The starting design is a 78-residue minibinder whose first and third helices, helped by two loop segments, sit against a PEGA domain-containing protein from Massilia arenosa.

Target sequence: MSKGSGNAVAKSASKPVAKTGRVSLAVLPWGSVTVDGASKGVTPPLKTLNLAPGRHEIKITNPAYAPYTATVTVDEGKTVTVARNFAAPN

Starting binder: SLRALRRRMRRAMARFAARPVPKLTIAQFEDFLRELRAIVRASGGRDPYLREAYAAWYEWYEIFRNNGGRFPSKFPAQ

The two are predicted to dock like this:
Amino acid sequence: MSKGSGNAVAKSASKPVAKTGRVSLAVLPWGSVTVDGASKGVTPPLKTLNLAPGRHEIKITNPAYAPYTATVTVDEGKTVTVARNFAAPN
Amino acid sequence: SLRALRRRMRRAMARFAARPVPKLTIAQFEDFLRELRAIVRASGGRDPYLREAYAAWYEWYEIFRNNGGRFPSKFPAQ
């Protein structure tokens, strides 16, 4: 059973082992990370996200710079990298 | 409690991450690391989350310090 309706505050240790892919974060200097509107914390130390397969909107914010948004497609068992250097955006 | 210390760590990191980066000084980064270290010490130094968070920020501090109080234009080499 796939469930897409989990709350951002649901910190249960009973989270089932579901099909997931991984997002690797490479952010300079740092940023607050939100996935599909749910806060995931600050990178660093956040390095990876385990997300259900499908499209996800990843927002990375740092008050000194303009917000960054990336849409990624996550595939089961695969890793996609989201990278943002706020100090040198190119 | 460990839960309280982990919450304290997250709050400290969120507060630091909200700072205006172009005005950040080495001394301010060092003050931040002292705060994080105090949290790790309060936990007895055995909580993996707290240790890993401190180590990650210390690595960023070393990059910042070694680059003259700035972050490089490219991600650091491994």

Much of the interface gathers around target Trp30, which meets six binder side chains. Nearby, the binder's third helix lies across target Pro44 and Pro45, and its tail runs along the strands carrying target Leu28 and Asn85. The structures and binding effects described here are a prediction model's educated guesses, and none has been measured.

Each mutant is built on the parent sequence, meaning the best design so far. Residues belong to the binder unless marked as the target's.

## Mutant 1: W57V/W60Y

In helix 3, Trp57 and Trp60 both touch target Trp30 and Pro44, and hydrogen-bond to the backbones of target Pro44 and Pro29, respectively. What is the predicted binding outcome of W57V/W60Y?

Result: Greatly impaired binding. The model cannot place this mutant reliably. Shrinking Trp57 to valine may leave a hole, but this pairing cannot separate the two mutations.

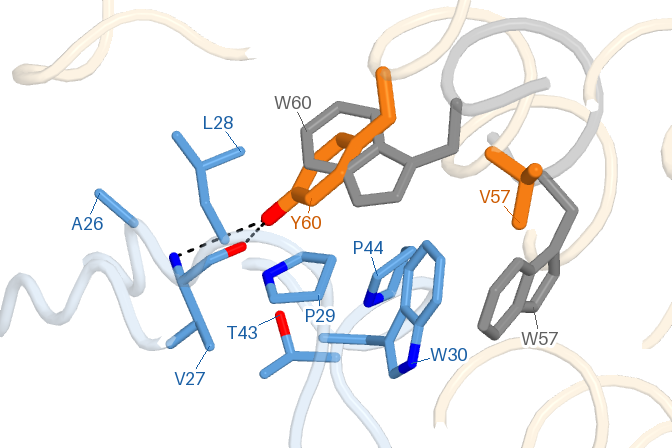
W57V/W60Y near target Pro29, Trp30 and Pro44, with old side chains in gray, new ones in orange and target residues in blue. In every panel, a dashed line is a polar contact in that particular model; the text goes by what most predictions agree on, which may be fewer bonds.

## Mutant 2: A14V/A17G

In helix 1, Ala14 grazes target Val42, while Ala17 rests on target Trp30 and hydrogen-bonds to it through its own backbone. Does A14V/A17G strengthen the binder's hold?

Result: No, predicted binding gets weaker. The arrangement of the complex becomes uncertain. Glycine and valine both favor helices less than alanine does, so either could unsettle this stretch.

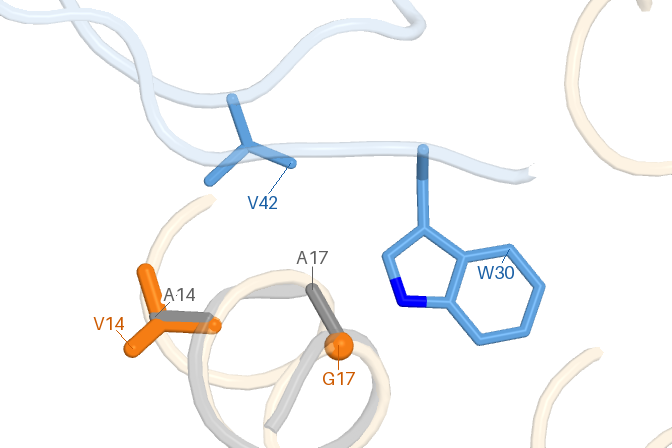
A14V/A17G beside target Trp30 and Val42.

## Mutant 3: A56S

Ala56, in helix 3, leans on target Pro44. Which is expected to bind more tightly, A56S or the parent sequence?

Result: Neither; they look equivalent in the model. Ser56 touches neighboring target Pro45 instead, and is probably small enough to fit without adding much. Alanine stays.

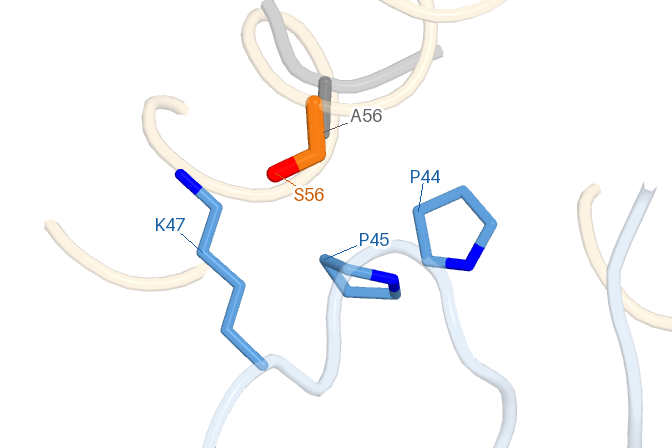
A56S with target Pro44, Pro45 and Lys47.

## Mutant 4: L24Y/F71W

Loop residues Leu24 and Phe71 both contact target Trp30, and Phe71 also meets target Pro29. How does L24Y/F71W affect predicted binding?

Result: Binding is impaired. No dependable docking emerges. Larger rings might crowd the space around target Trp30, though neither mutation can be singled out.

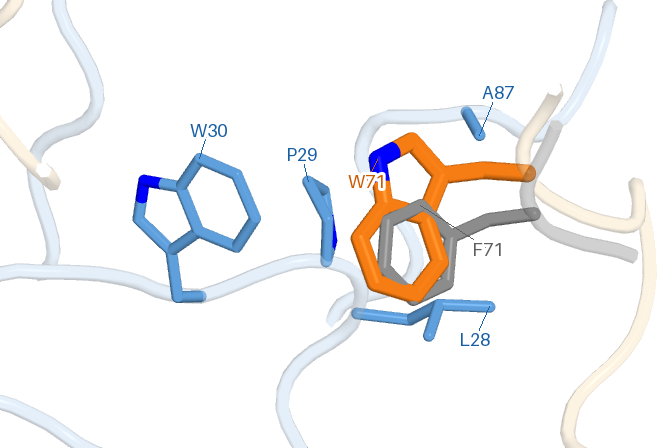
The F71W mutation near target Leu28, Pro29 and Trp30.

## Mutant 5: A17M

Besides its backbone hydrogen bond, Ala17 offers target Trp30 just a methyl group. Does A17M tighten the binder's grip?

Result: Yes, it strengthens predicted binding, and this mutant becomes the parent sequence. Met17 keeps both interactions and also reaches target Val42, suggesting that a flexible, nonpolar chain fills available space.

The whole binder shifts too, which may contribute. Glu59 gains a salt bridge to target Lys47, while Pro72 meets target Leu28 and makes a backbone hydrogen bond to target Asn85. In exchange, Phe29 leaves target Trp30 and Trp57 loses its hydrogen bond to target Pro44.

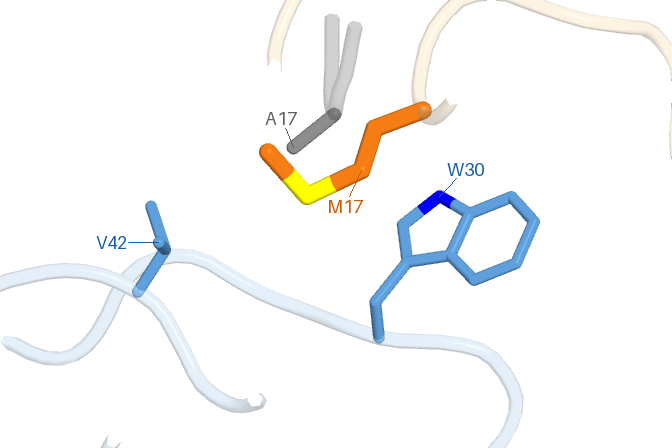
A17M beside target Trp30 and Val42.

## Mutant 6: F71L

Phe71 now spans target Leu28, Pro29 and Trp30. Which should bind more tightly, F71L or the parent sequence?

Result: The parent sequence does, by prediction. Leu71 reaches only target Pro29. Elsewhere, some contacts form and others break, including those of Val21 with target Pro29 and Trp30. Leucine is hydrophobic but seems too small to replace the ring.

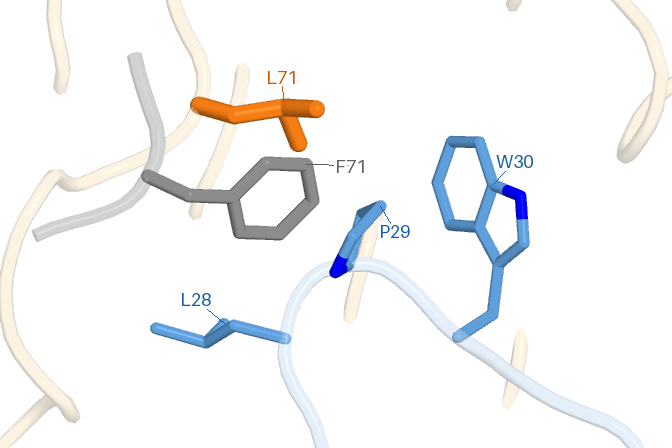
F71L with target Leu28, Pro29 and Trp30.

## Mutant 7: W60Y

In the parent sequence, Trp60 lies against target Leu28 and Pro44 and hydrogen-bonds to the backbone of target Pro29. What is the binding outcome of W60Y alone?

Result: Greatly improved predicted binding, so W60Y is carried forward with A17M. Tyr60 keeps both packing contacts, adds target Val27, and moves the hydrogen bond to that residue's backbone. The slimmer ring probably fits better while delivering its hydroxyl to the strand.

In hindsight, W57V is the likelier culprit in mutant 1, although that mutant also lacked Met17.

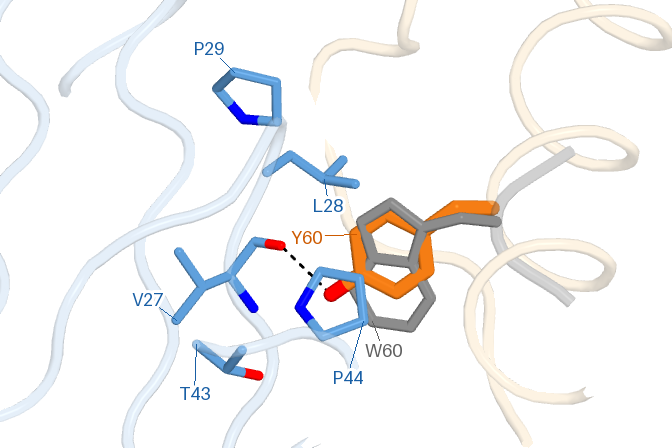
W60Y among target Val27, Leu28, Pro29 and Pro44.

## Mutant 8: M17Y

Met17 bridges target Trp30 and Val42, with its backbone hydrogen-bonded to the tryptophan. Does M17Y strengthen the interaction?

Result: No, predicted binding gets much weaker. Tyr17 touches both residues but trades that hydrogen bond for one to the backbone of target Pro44, and Phe71 loses target Trp30. The rigid ring may disturb packing that methionine can bend to fit.

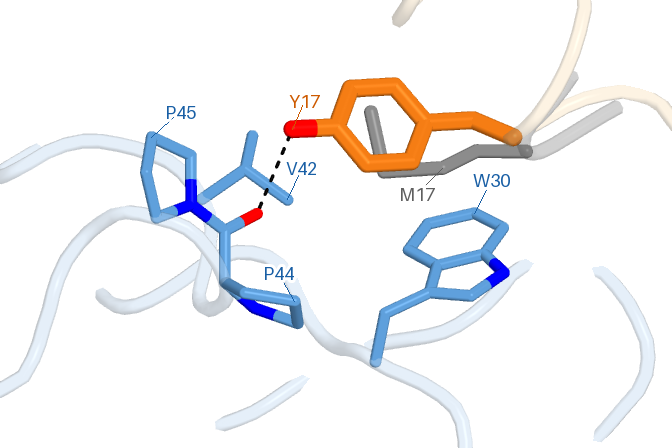
M17Y near target Trp30, Val42 and Pro44.

## Mutant 9: A53V

Ala53, in helix 3, sits against target Pro45. Between A53V and the parent sequence, which binds more tightly?

Result: Neither; their computed binding is about equal. Val53 still meets target Pro45, but Met13 no longer does, so the extra bulk may simply replace a neighbor's contribution. The mutation is not kept.

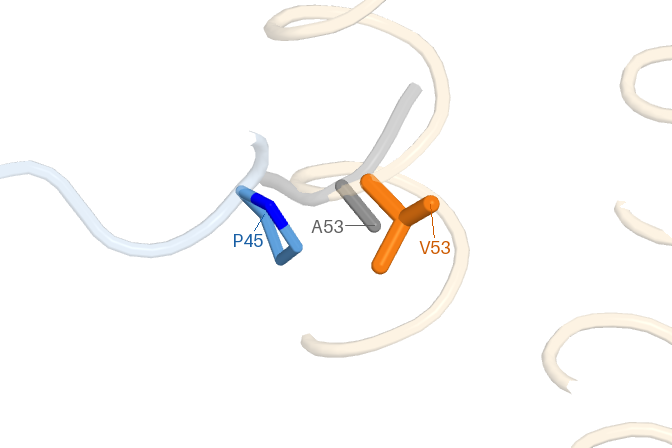
A53V beside target Pro45.

## Mutant 10: S73Q

In the tail, the backbone of Ser73 hydrogen-bonds to target Asn85. What does S73Q do to binding?

Result: Predicted binding is essentially unchanged. Gln73 makes the same bond, which needs no particular side chain. The parent sequence stays as it is.

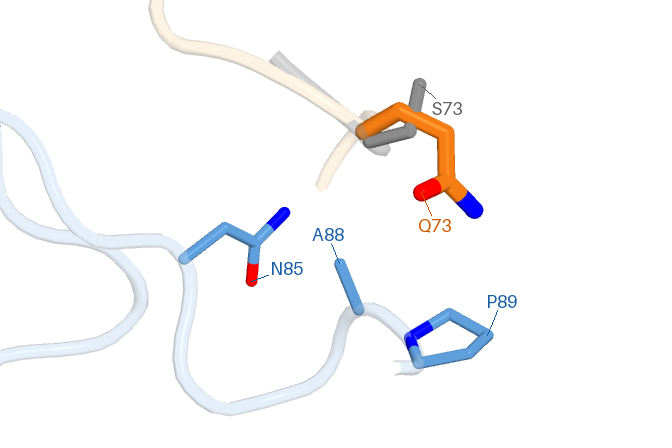
S73Q with target Asn85, Ala88 and Pro89.

## Mutant 11: F16W

Phe16 presses against target Trp30 from helix 1. Does F16W give the binder a firmer hold?

Result: No, modelled binding weakens. Trp16 touches the same residue, so the contacts alone do not explain the loss. The larger ring may just fit less comfortably.

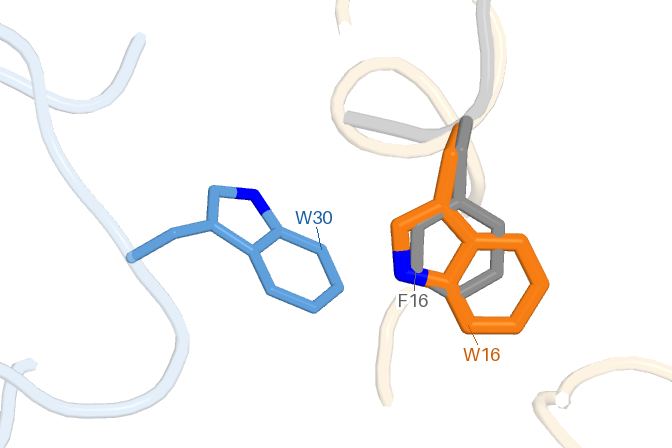
F16W beside target Trp30.

## Mutant 12: Q28D/S73A

Gln28, in helix 2, has no lasting contact with the target, while Ser73 makes its backbone bond to target Asn85. Which binds more tightly, Q28D/S73A or the parent sequence?

Result: The mutant is predicted to, and both mutations join the parent sequence. Asp28 makes no consistent contact either, and Ala73 keeps the same bond, leaving the gain unexplained by contacts. An effect on the binder's own shape or charge is possible, but neither mutation can claim the credit.

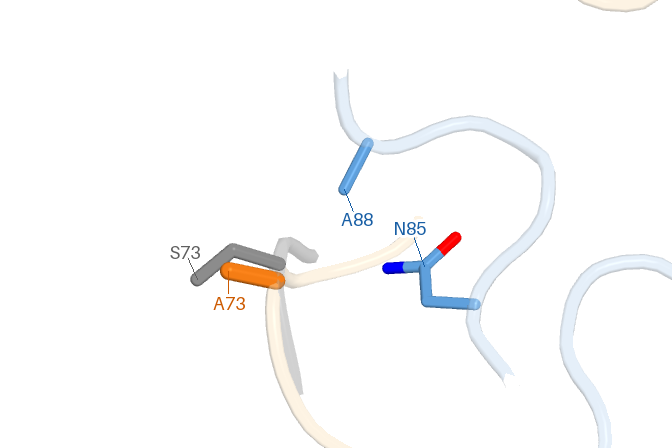
The S73A mutation near target Asn85 and Ala88.

## Mutant 13: V21E/A53E

Val21, in the loop after helix 1, covers target Pro29 and Trp30, and Ala53 touches target Pro45. How does binding fare with V21E/A53E?

Result: Predicted binding is severely impaired. Glu21 loses steady contact with the target, while Glu53 stays on target Pro45. Charged groups probably suit these nonpolar surfaces poorly. The lost contacts point toward position 21, but both mutations may contribute.

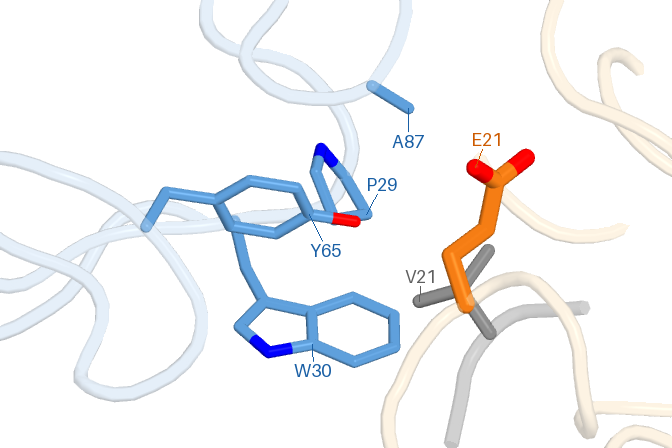
The V21E mutation near target Pro29, Trp30 and Tyr65.

## Mutant 14: L24P

Further along that loop, Leu24 now only brushes target Trp30. Does L24P strengthen binding?

Result: No, the computed hold is far weaker. Pro24 does settle against target Trp30, but Met17 loses its hydrogen bond there, and Val21 comes away from target Pro29 and Trp30. Proline restricts the backbone and probably reshapes the loop at its neighbors' expense.

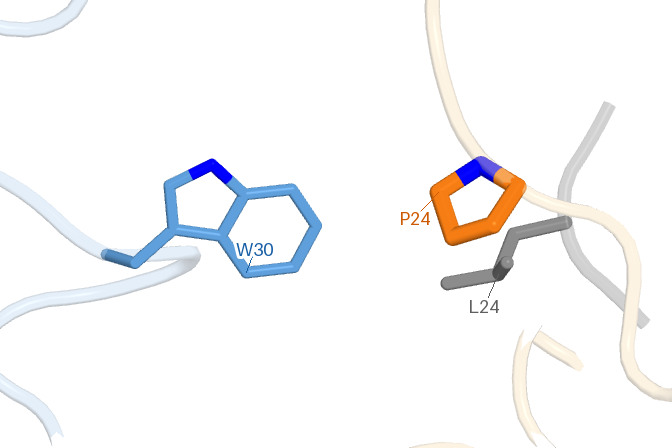
L24P beside target Trp30.

## Mutant 15: F75L

In the tail, Phe75 lies along target Ala26, Val27 and Leu28. Which has the tighter predicted grip, F75L or the parent sequence?

Result: The parent sequence, by a wide margin. Leu75 keeps target Ala26 and Leu28 but misses the valine between them. A broad, flat ring seems to cover this strand better than a branched chain.

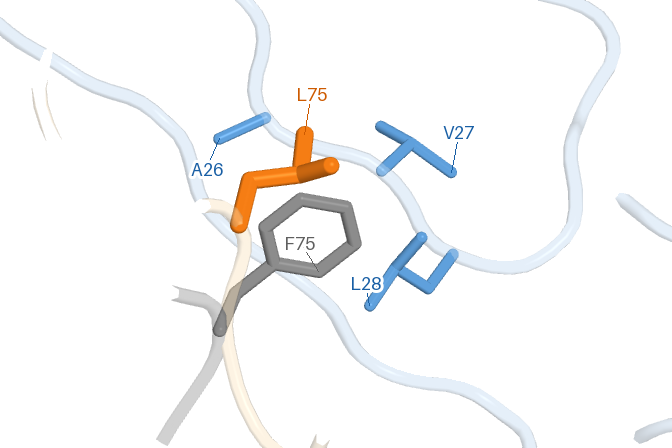
F75L with target Ala26, Val27 and Leu28.

## Mutant 16: W57M/Y60F

Trp57 contacts target Trp30 and Pro44. Tyr60 touches target Val27, Leu28 and Pro44, hydrogen-bonding to the valine's backbone. What is the binding outcome of W57M/Y60F?

Result: Much poorer predicted binding, with no trustworthy placement from which to read contacts. Methionine lacks tryptophan's broad face and phenylalanine lacks tyrosine's hydroxyl, so either loss, or both, could matter.

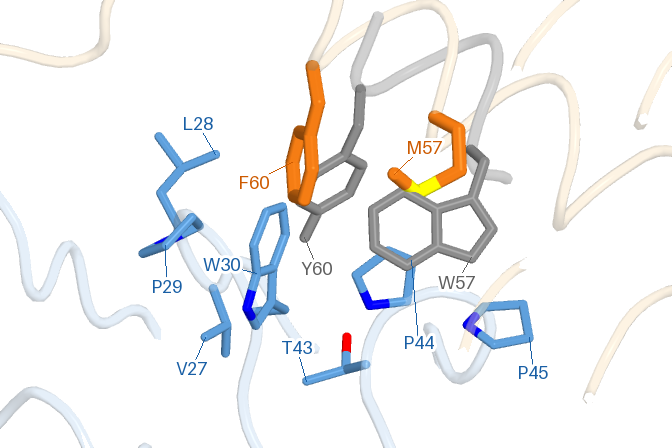
W57M/Y60F near target Val27, Trp30 and Pro44.

## Mutant 17: F71Y

Phe71 still rests on target Leu28, Pro29 and Trp30. Does adding a hydroxyl with F71Y improve the hold?

Result: No, predicted binding drops sharply. Tyr71 retains target Leu28 and Pro29, but both it and Phe16 lose target Trp30. The polar tip may be hard to accommodate in this snug, hydrophobic cluster.

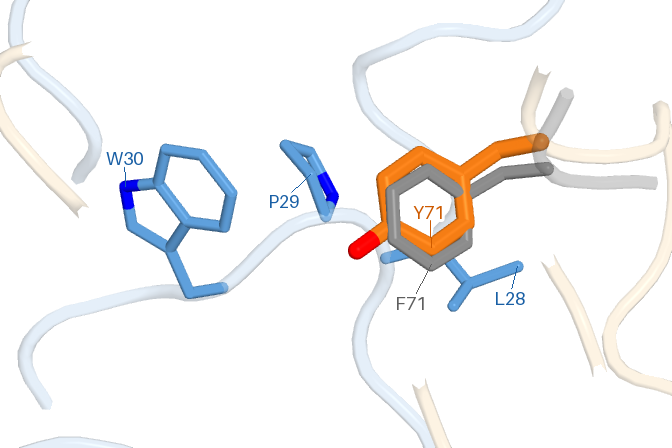
F71Y with target Leu28, Pro29 and Trp30.

## Mutant 18: Y60L/F71H

Tyr60 and Phe71 share target Leu28, with the former also engaging target Val27 and Pro44, and the latter target Pro29 and Trp30. Which binds more tightly, Y60L/F71H or the parent sequence?

Result: The parent sequence is predicted to bind far more tightly. The mutant's position on the target is uncertain. Leucine cannot make tyrosine's side-chain hydrogen bond, and histidine is smaller and more polar than phenylalanine, so both plausibly hurt.

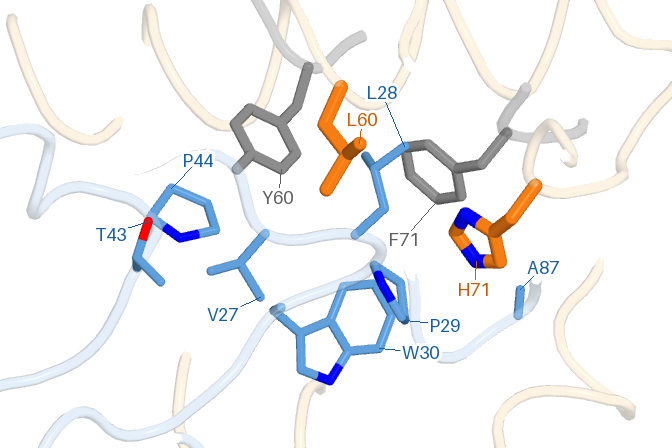
Y60L/F71H among target Val27, Leu28, Pro29, Trp30 and Pro44.

## What the target wants

The best design is mutant 12, which carries A17M/Q28D/W60Y/S73A. Its interface is modelled with confidence, and its predicted binding is far better than the starting design's.

Final binder: SLRALRRRMRRAMARFMARPVPKLTIADFEDFLRELRAIVRASGGRDPYLREAYAAWYEYYEIFRNNGGRFPAKFPAQ

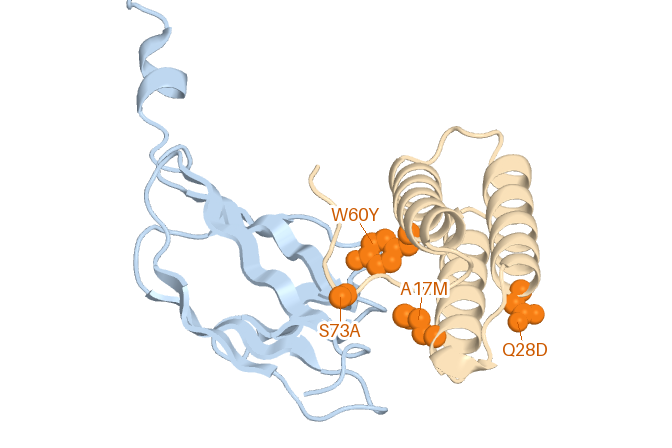
The final complex, with the target in pale blue, the binder in pale orange and side chains that differ from the start as orange spheres.

The predictions favor a closely fitted, nonpolar collar around target Trp30, made of Phe16, Met17, Val21, Trp57 and Phe71. Shape appears to count as much as hydrophobicity. Flexible methionine beats alanine and tyrosine at position 17, while phenylalanine beats tryptophan at 16, and both leucine and tyrosine at 71.

Along the target strand from Ala26 to Leu28, they favor aromatic rings: phenylalanine at 75, and at 60 a tyrosine that can hydrogen-bond to the target backbone. Glu59 adds a salt bridge to target Lys47, and the backbone at 72 and 73 holds target Asn85. There is some freedom at the edges, with valine tolerated at 53, serine at 56 and glutamine at 73, and Asp28 and Ala73 are favored as a pair.

The predictions argue against proline at 24, glutamates at 21 and 53 together, and the helix-unfriendly pair of Val14 and Gly17. Both double mutants that shrink Trp57 also fare very badly, so that ring looks worth keeping.